# Editing a minibinder against an SCP-2 sterol transfer family protein

Target, an SCP-2 sterol transfer family protein from Acidimicrobiales: MLASSAAWGRAEPIERPDMAHEFFSDDWIAAVESMRDEAPEPNDVVKDVVINLVVTDTPFGERHAHLAGGLLEQGLDDGAPTTMTMPYDAARLLFIDQDQQATTQAFLTGRIKVTGDMMVLMKLQTAPPPTAEQAAFQERIKALTI

Starting minibinder, 80 residues: SDEELAERLYEIWKALSEIQKELSRLIEKHPTGEEGEEYYRLYLAVREIRNEVLFELYKVTFRIQRREERGEGGEEEEEE

This is the structural model for those sequences.
Amino acid sequence: MLASSAAWGRAEPIERPDMAHEFFSDDWIAAVESMRDEAPEPNDVVKDVVINLVVTDTPFGERHAHLAGGLLEQGLDDGAPTTMTMPYDAARLLFIDQDQQATTQAFLTGRIKVTGDMMVLMKLQTAPPPTAEQAAFQERIKALTI
Amino acid sequence: SDEELAERLYEIWKALSEIQKELSRLIEKHPTGEEGEEYYRLYLAVREIRNEVLFELYKVTFRIQRREERGEGGEEEEEE
């Protein structure tokens, strides 16, 4: 049995492997959700936005999630006004690679589809650039993703 | 056609994106003083125009998507 770490003066942490996880695997989702308390504050444009995500053609079947205040949560939120549907590789371009030009082209060619209230997405375009803390958080997510 | 319009708006958006990048580089090289302030004002103006072009692009793209959703079944073509 491995020696337990000293618990004195420390909250009971949830152990997380430092290993990377496949994008949208169960382990990836759990890792991303475990980081939610470390996320920087979202800006005022993003903080009240909820968008459903349907990611098709993943190695794990169709995956359902939603963004709430810029943070990923598992499952669809019935109250969300907007749903984005896209294949696995387009989701990687958008969320991991952050390739704005490729993402916009995926949208133009219909690979990313939007149903419901498209004005929610238009409002997100007015958000300020990420802060240094927000960029660092995104780099942590990118580093744990294969 | 809407498809041609979307393609033209996308090319305009890409061109504006490159201008914005060049202005960012000028701001970095002139971080203080009157020149930096002028480049920053130009950057903000270009960003505003780029956002408006993207908004138009999305409107056209959503129009295409809605048309495809309604006509995706061959039922509309079968009327003919």

The site is a largely helical stretch of the target, from about Q100 to Q125. On the binder's first helix, Y10, W13 and K14 meet a patch formed by target Q100, Q101, T104, Q105 and L108. On its second helix, F55, Y58, T61 and F62 face a greasier surface that includes target F107, V114, M118 and M122.

All structures and binding effects here are computed, not measured. Each mutant is built on the current lead, the best design so far, and compared with it.

## Y10W + L57F + Y58G

As a result of Y10W + L57F + Y58G, predicted affinity decreases. Binder Y10 originally hydrogen-bonds to target Q101 and Q105, L57 grazes target T104 and L108, and Y58 rests against target F107, M122 and Q125. The mutant cannot be placed reliably, and the loss cannot be assigned to any one edit.

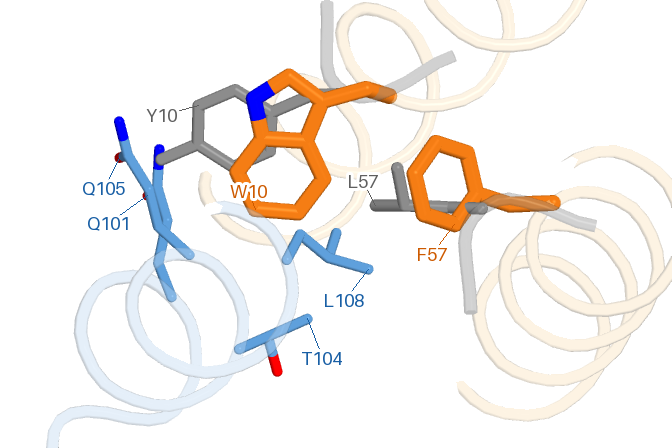
Y10W + L57F near target Q101, T104, Q105 and L108, with old side chains gray, new ones orange and target residues blue. The close-ups each come from a single predicted structure, whose polar contacts are dashed; the text counts only contacts that most of the models share.

## F62V

Against the current lead, the predicted outcome for F62V is a wash. The second-helix phenylalanine spans target F107, V114, M118 and M122, whereas valine reaches only M118. Binder Y58 picks up target L121, which may compensate.

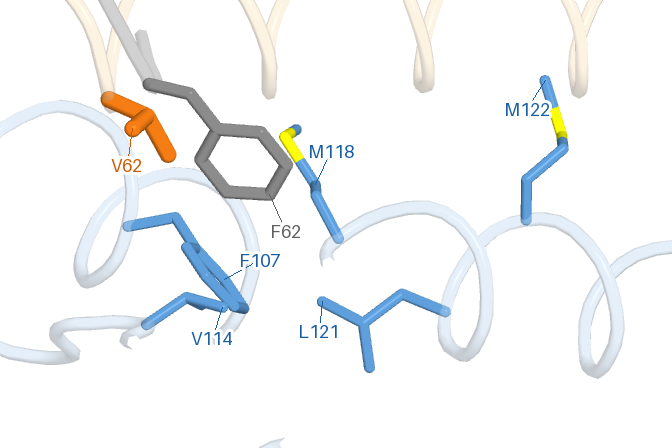
F62V among target F107, V114, M118, L121 and M122.

## F55Y

With F55Y, the binder is predicted to bind about as well as before. The ring keeps its contact with target M122 and loses M119, while the added hydroxyl finds no hydrogen-bond partner on the target.

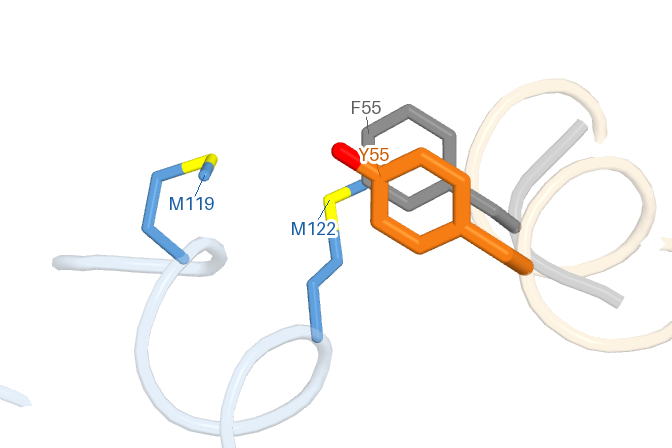
F55Y beside target M119 and M122.

## F62S

The F62S mutant's modelled affinity probably sinks below that of the current lead. With small, polar serine replacing the ring that covers target F107, V114, M118 and M122, no dependable complex emerges. Since valine is tolerated, this position seems to need hydrophobic character more than an aromatic ring.

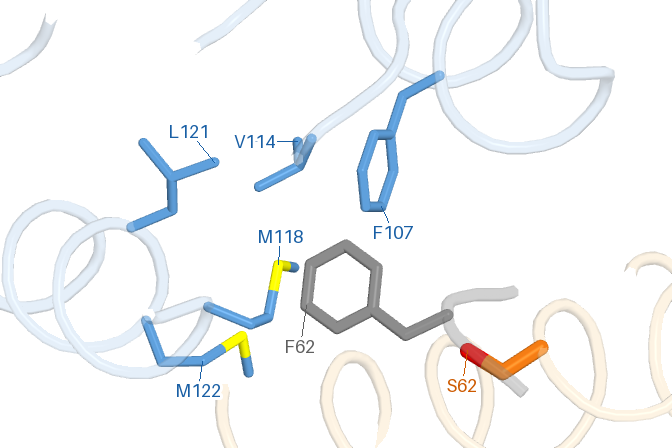
F62S with target F107, V114, M118, L121 and M122.

## F55I

F55I increases predicted affinity. Isoleucine keeps target M122 and trades M119 for Q125. Elsewhere, binder Y58 gains target L121, and binder Y10 loses its hydrogen bond to target Q105. A branched aliphatic side chain may fit this helical surface better than either flat ring. This mutant replaces the starting design as the current lead.

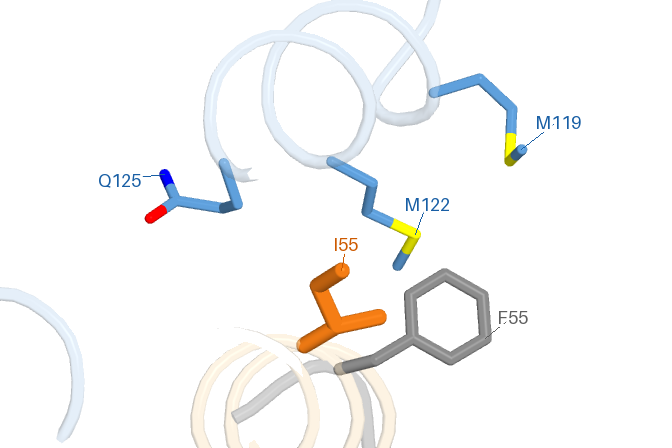
F55I beside target M119, M122 and Q125.

## L57Y

The computed outcome for L57Y, relative to the new lead, is a loss. This second-helix leucine only brushes target T104 and L108. Tyrosine makes no lasting target contact, and the binder docks differently, suggesting that the original arrangement has little room for the larger side chain.

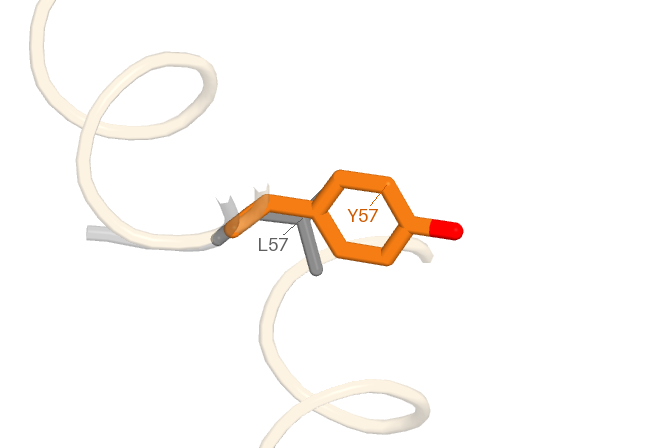
L57Y, with the old binder laid onto the new pose and no target residue close enough to draw.

## E80Q

As for E80Q, predicted binding ends up about where it was. The binder's last residue lies in a loop and has no stable target contact in either form, so removing its charge appears to matter little. The edit is not kept.

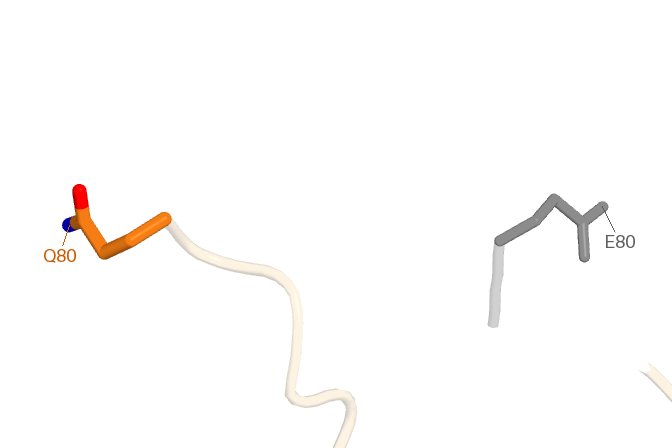
E80Q, with the old binder superimposed on the new pose and no target residue near enough to show.

## E7R

The E7R mutant's computed affinity probably stays level with the current lead. Neither glutamate nor arginine at this first-helix position engages the target consistently, which may be why even a charge reversal is tolerated. The lead keeps E7.

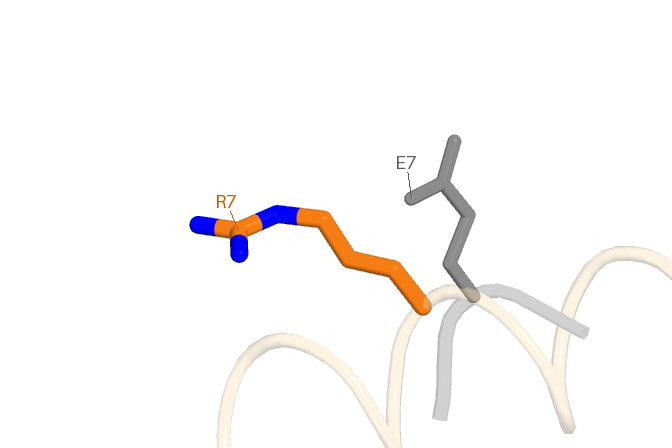
E7R, with no target residue within drawing range.

## A6S + R47K + R50G

As a result of A6S + R47K + R50G, expected affinity falls. Binder position 6 skims target L108 before and after. Binder R47 hydrogen-bonds to the backbone of target A127 and lies against P128 and P129, whereas lysine only grazes P129. Glycine removes the hydrogen bond from binder R50 to target Q100 and may destabilize the second helix. These are plausible costs, but no edit is tested alone, and none is kept.

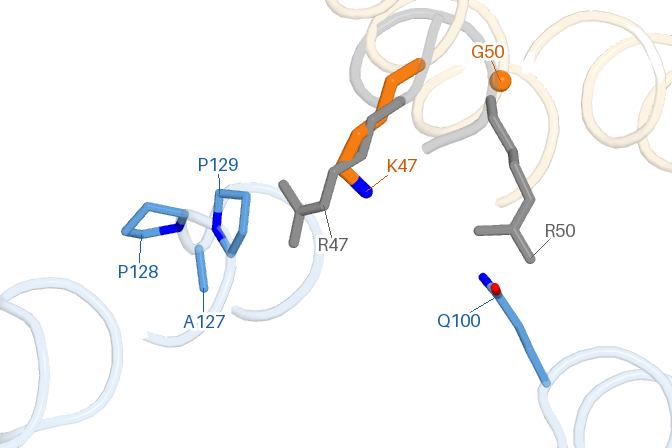
R47K + R50G with target Q100, A127, P128 and P129.

## Q65E

For Q65E, the modelled outcome is a loss. In the current lead, this second-helix glutamine makes only glancing contact with target K113 and V114, and the mutant has no trustworthy placement. Such light contacts do not explain the result. One possibility is that glutamate, which cannot donate hydrogen bonds as glutamine does, sits poorly beside the target's backbone carbonyls.

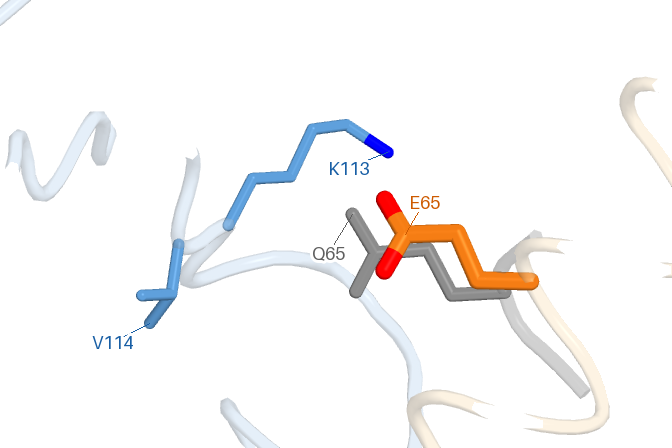
Q65E near target K113 and V114, with the mutant laid onto the earlier design's pose.

## T61W

With T61W, the binder ends up with weaker predicted binding. The lead's threonine rests on target L108. Tryptophan touches target F107, L108 and V114 and hydrogen-bonds to the F107 backbone. The contacts alone do not account for the loss, though fitting so large a ring may introduce strain.

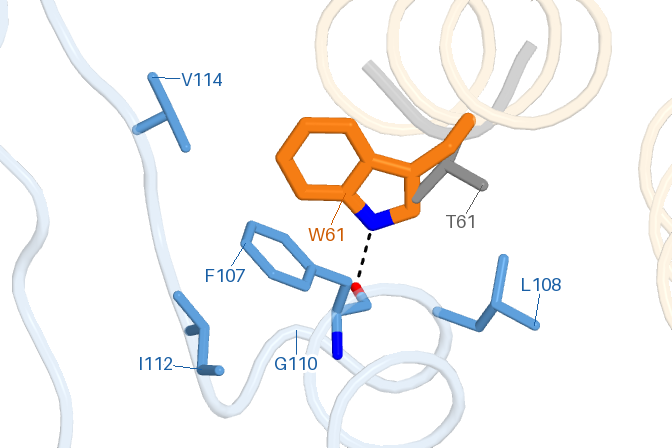
T61W among target F107, L108, G110, I112 and V114.

## Y10K

The Y10K mutant's affinity is expected to sink far below that of the current lead. Tyrosine lies across target T104 and L108, while the lysine version yields no convincing complex. A flexible, charged side chain is probably a poor substitute for a broad ring against this helix.

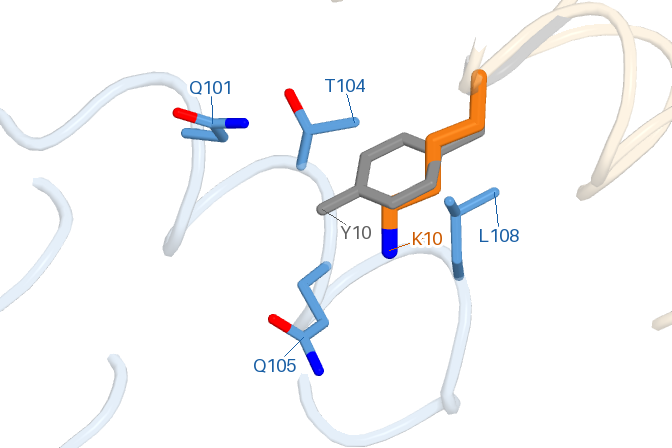
Y10K with target Q101, T104, Q105 and L108.

## T61I

As a result of T61I, predicted affinity increases greatly. Isoleucine keeps target L108 and adds F107. Binder Y58 now touches and hydrogen-bonds to target T104, and binder F62 gains target F107, although binder R47 loses target A127, P128 and P129.

Isoleucine branches like threonine but is nonpolar, so it probably suits this greasy patch without tryptophan's bulk. The current lead becomes F55I + T61I.

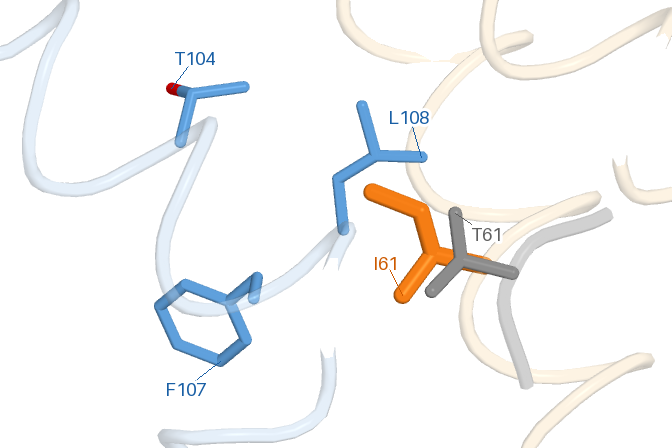
T61I beside target T104, F107 and L108.

## A6L

Compared with the updated lead, the predicted outcome for A6L is a large loss. Leucine presses on target L108, which alanine scarcely reaches, and binder R47, L54 and L57 also gain contacts. However, binder Y58 loses target T104, hydrogen bond included, and binder F62 loses target F107. The larger residue may act as a wedge, undoing contacts that arrived with T61I.

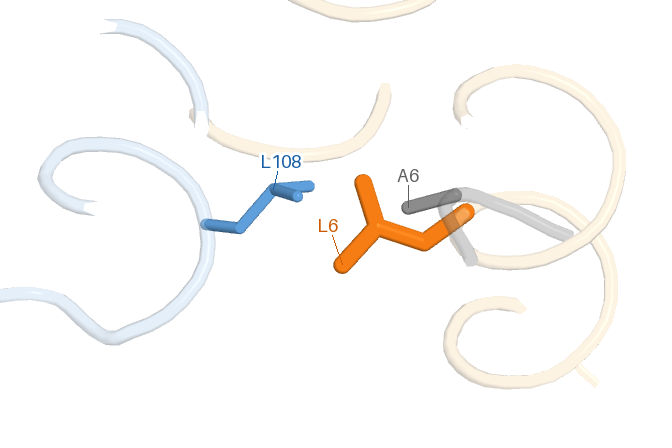
A6L next to target L108.

## Y10F

As for Y10F, the binder is predicted to bind better. Phenylalanine gives up tyrosine's hydrogen bond to the target Q101 backbone but nestles against Q101, T104, Q105 and L108. Together with Y10K, this suggests that the ring matters and the hydroxyl is dispensable. Tryptophan, tried only alongside other edits, remains unresolved. Y10F joins the current lead.

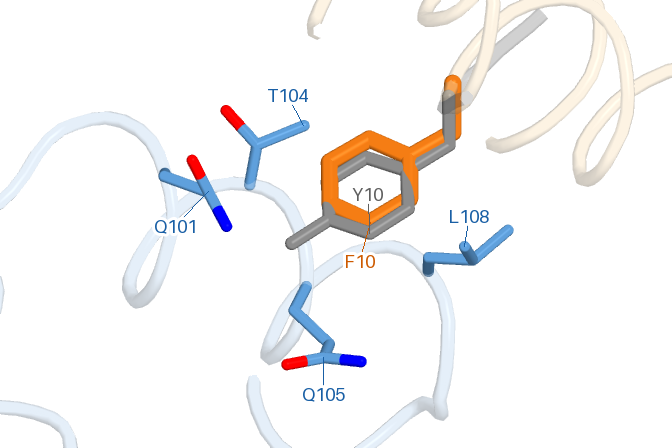
Y10F against target Q101, T104, Q105 and L108.

## E3R + L9I + R66K

The modelled affinity of E3R + L9I + R66K probably rises above the current lead. Binder R3 hydrogen-bonds to the backbone of target L108, where glutamate had no persistent contact. Binder position 9 stays off the interface, position 66 keeps target M118, and binder E69 gains target T115. The new hydrogen bond may help, but no mutant isolates it. All three edits are carried forward.

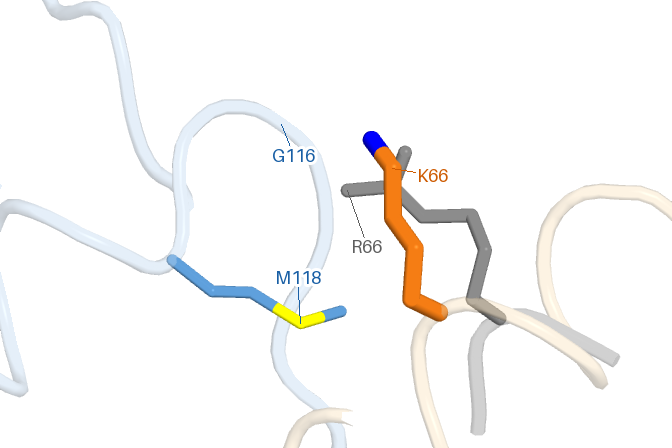
R66K near target G116 and M118.

## The final design

The best design carries E3R + L9I + Y10F + F55I + T61I + R66K. It has a confidently modelled interface and is predicted to bind far better than the start.

Final sequence: SDRELAERIFEIWKALSEIQKELSRLIEKHPTGEEGEEYYRLYLAVREIRNEVLIELYKVIFRIQKREERGEGGEEEEEE

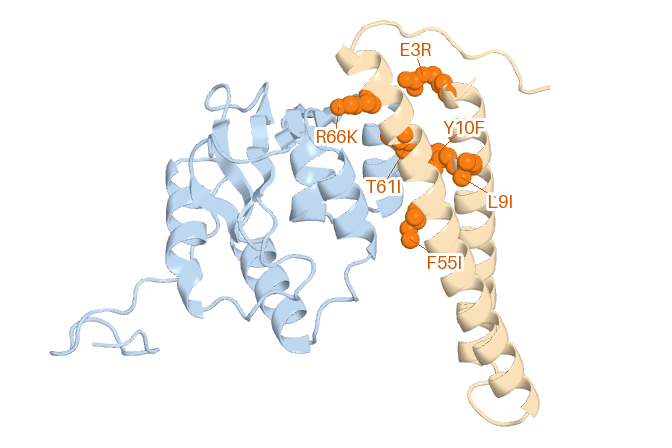
The final complex, with the target pale blue, the binder pale orange and side chains that differ from the start as orange spheres.

## What this target wants from a binder

The predictions favor nonpolar side chains of well-matched size. On the binder, that means phenylalanine at 10 against the target helix from Q101 to L108, isoleucine at 61 over target F107 and L108, and isoleucine rather than a ring at 55. Binder position 62 appears to need a hydrophobic residue facing target M118 and its neighbors, and either phenylalanine or valine serves.

Hydrogen bonds surround this core in the final model: binder R3 to the target L108 backbone, R50 to target Q100, Y58 to target T104, Q65 to the backbone of target F107, I112 and V114, and E69 to the target G116 backbone. Their individual worth is mostly untested, although glutamine is preferred to glutamate at 65.

The predictions disfavor lysine at binder position 10, serine at 62, and the extra bulk of leucine at 6, tyrosine at 57 or tryptophan at 61. Charge edits off the interface, at 7 and 80, change little. Overall, they favor side chains that fit without disturbing their neighbors, since added contacts alone do not ensure better predicted binding.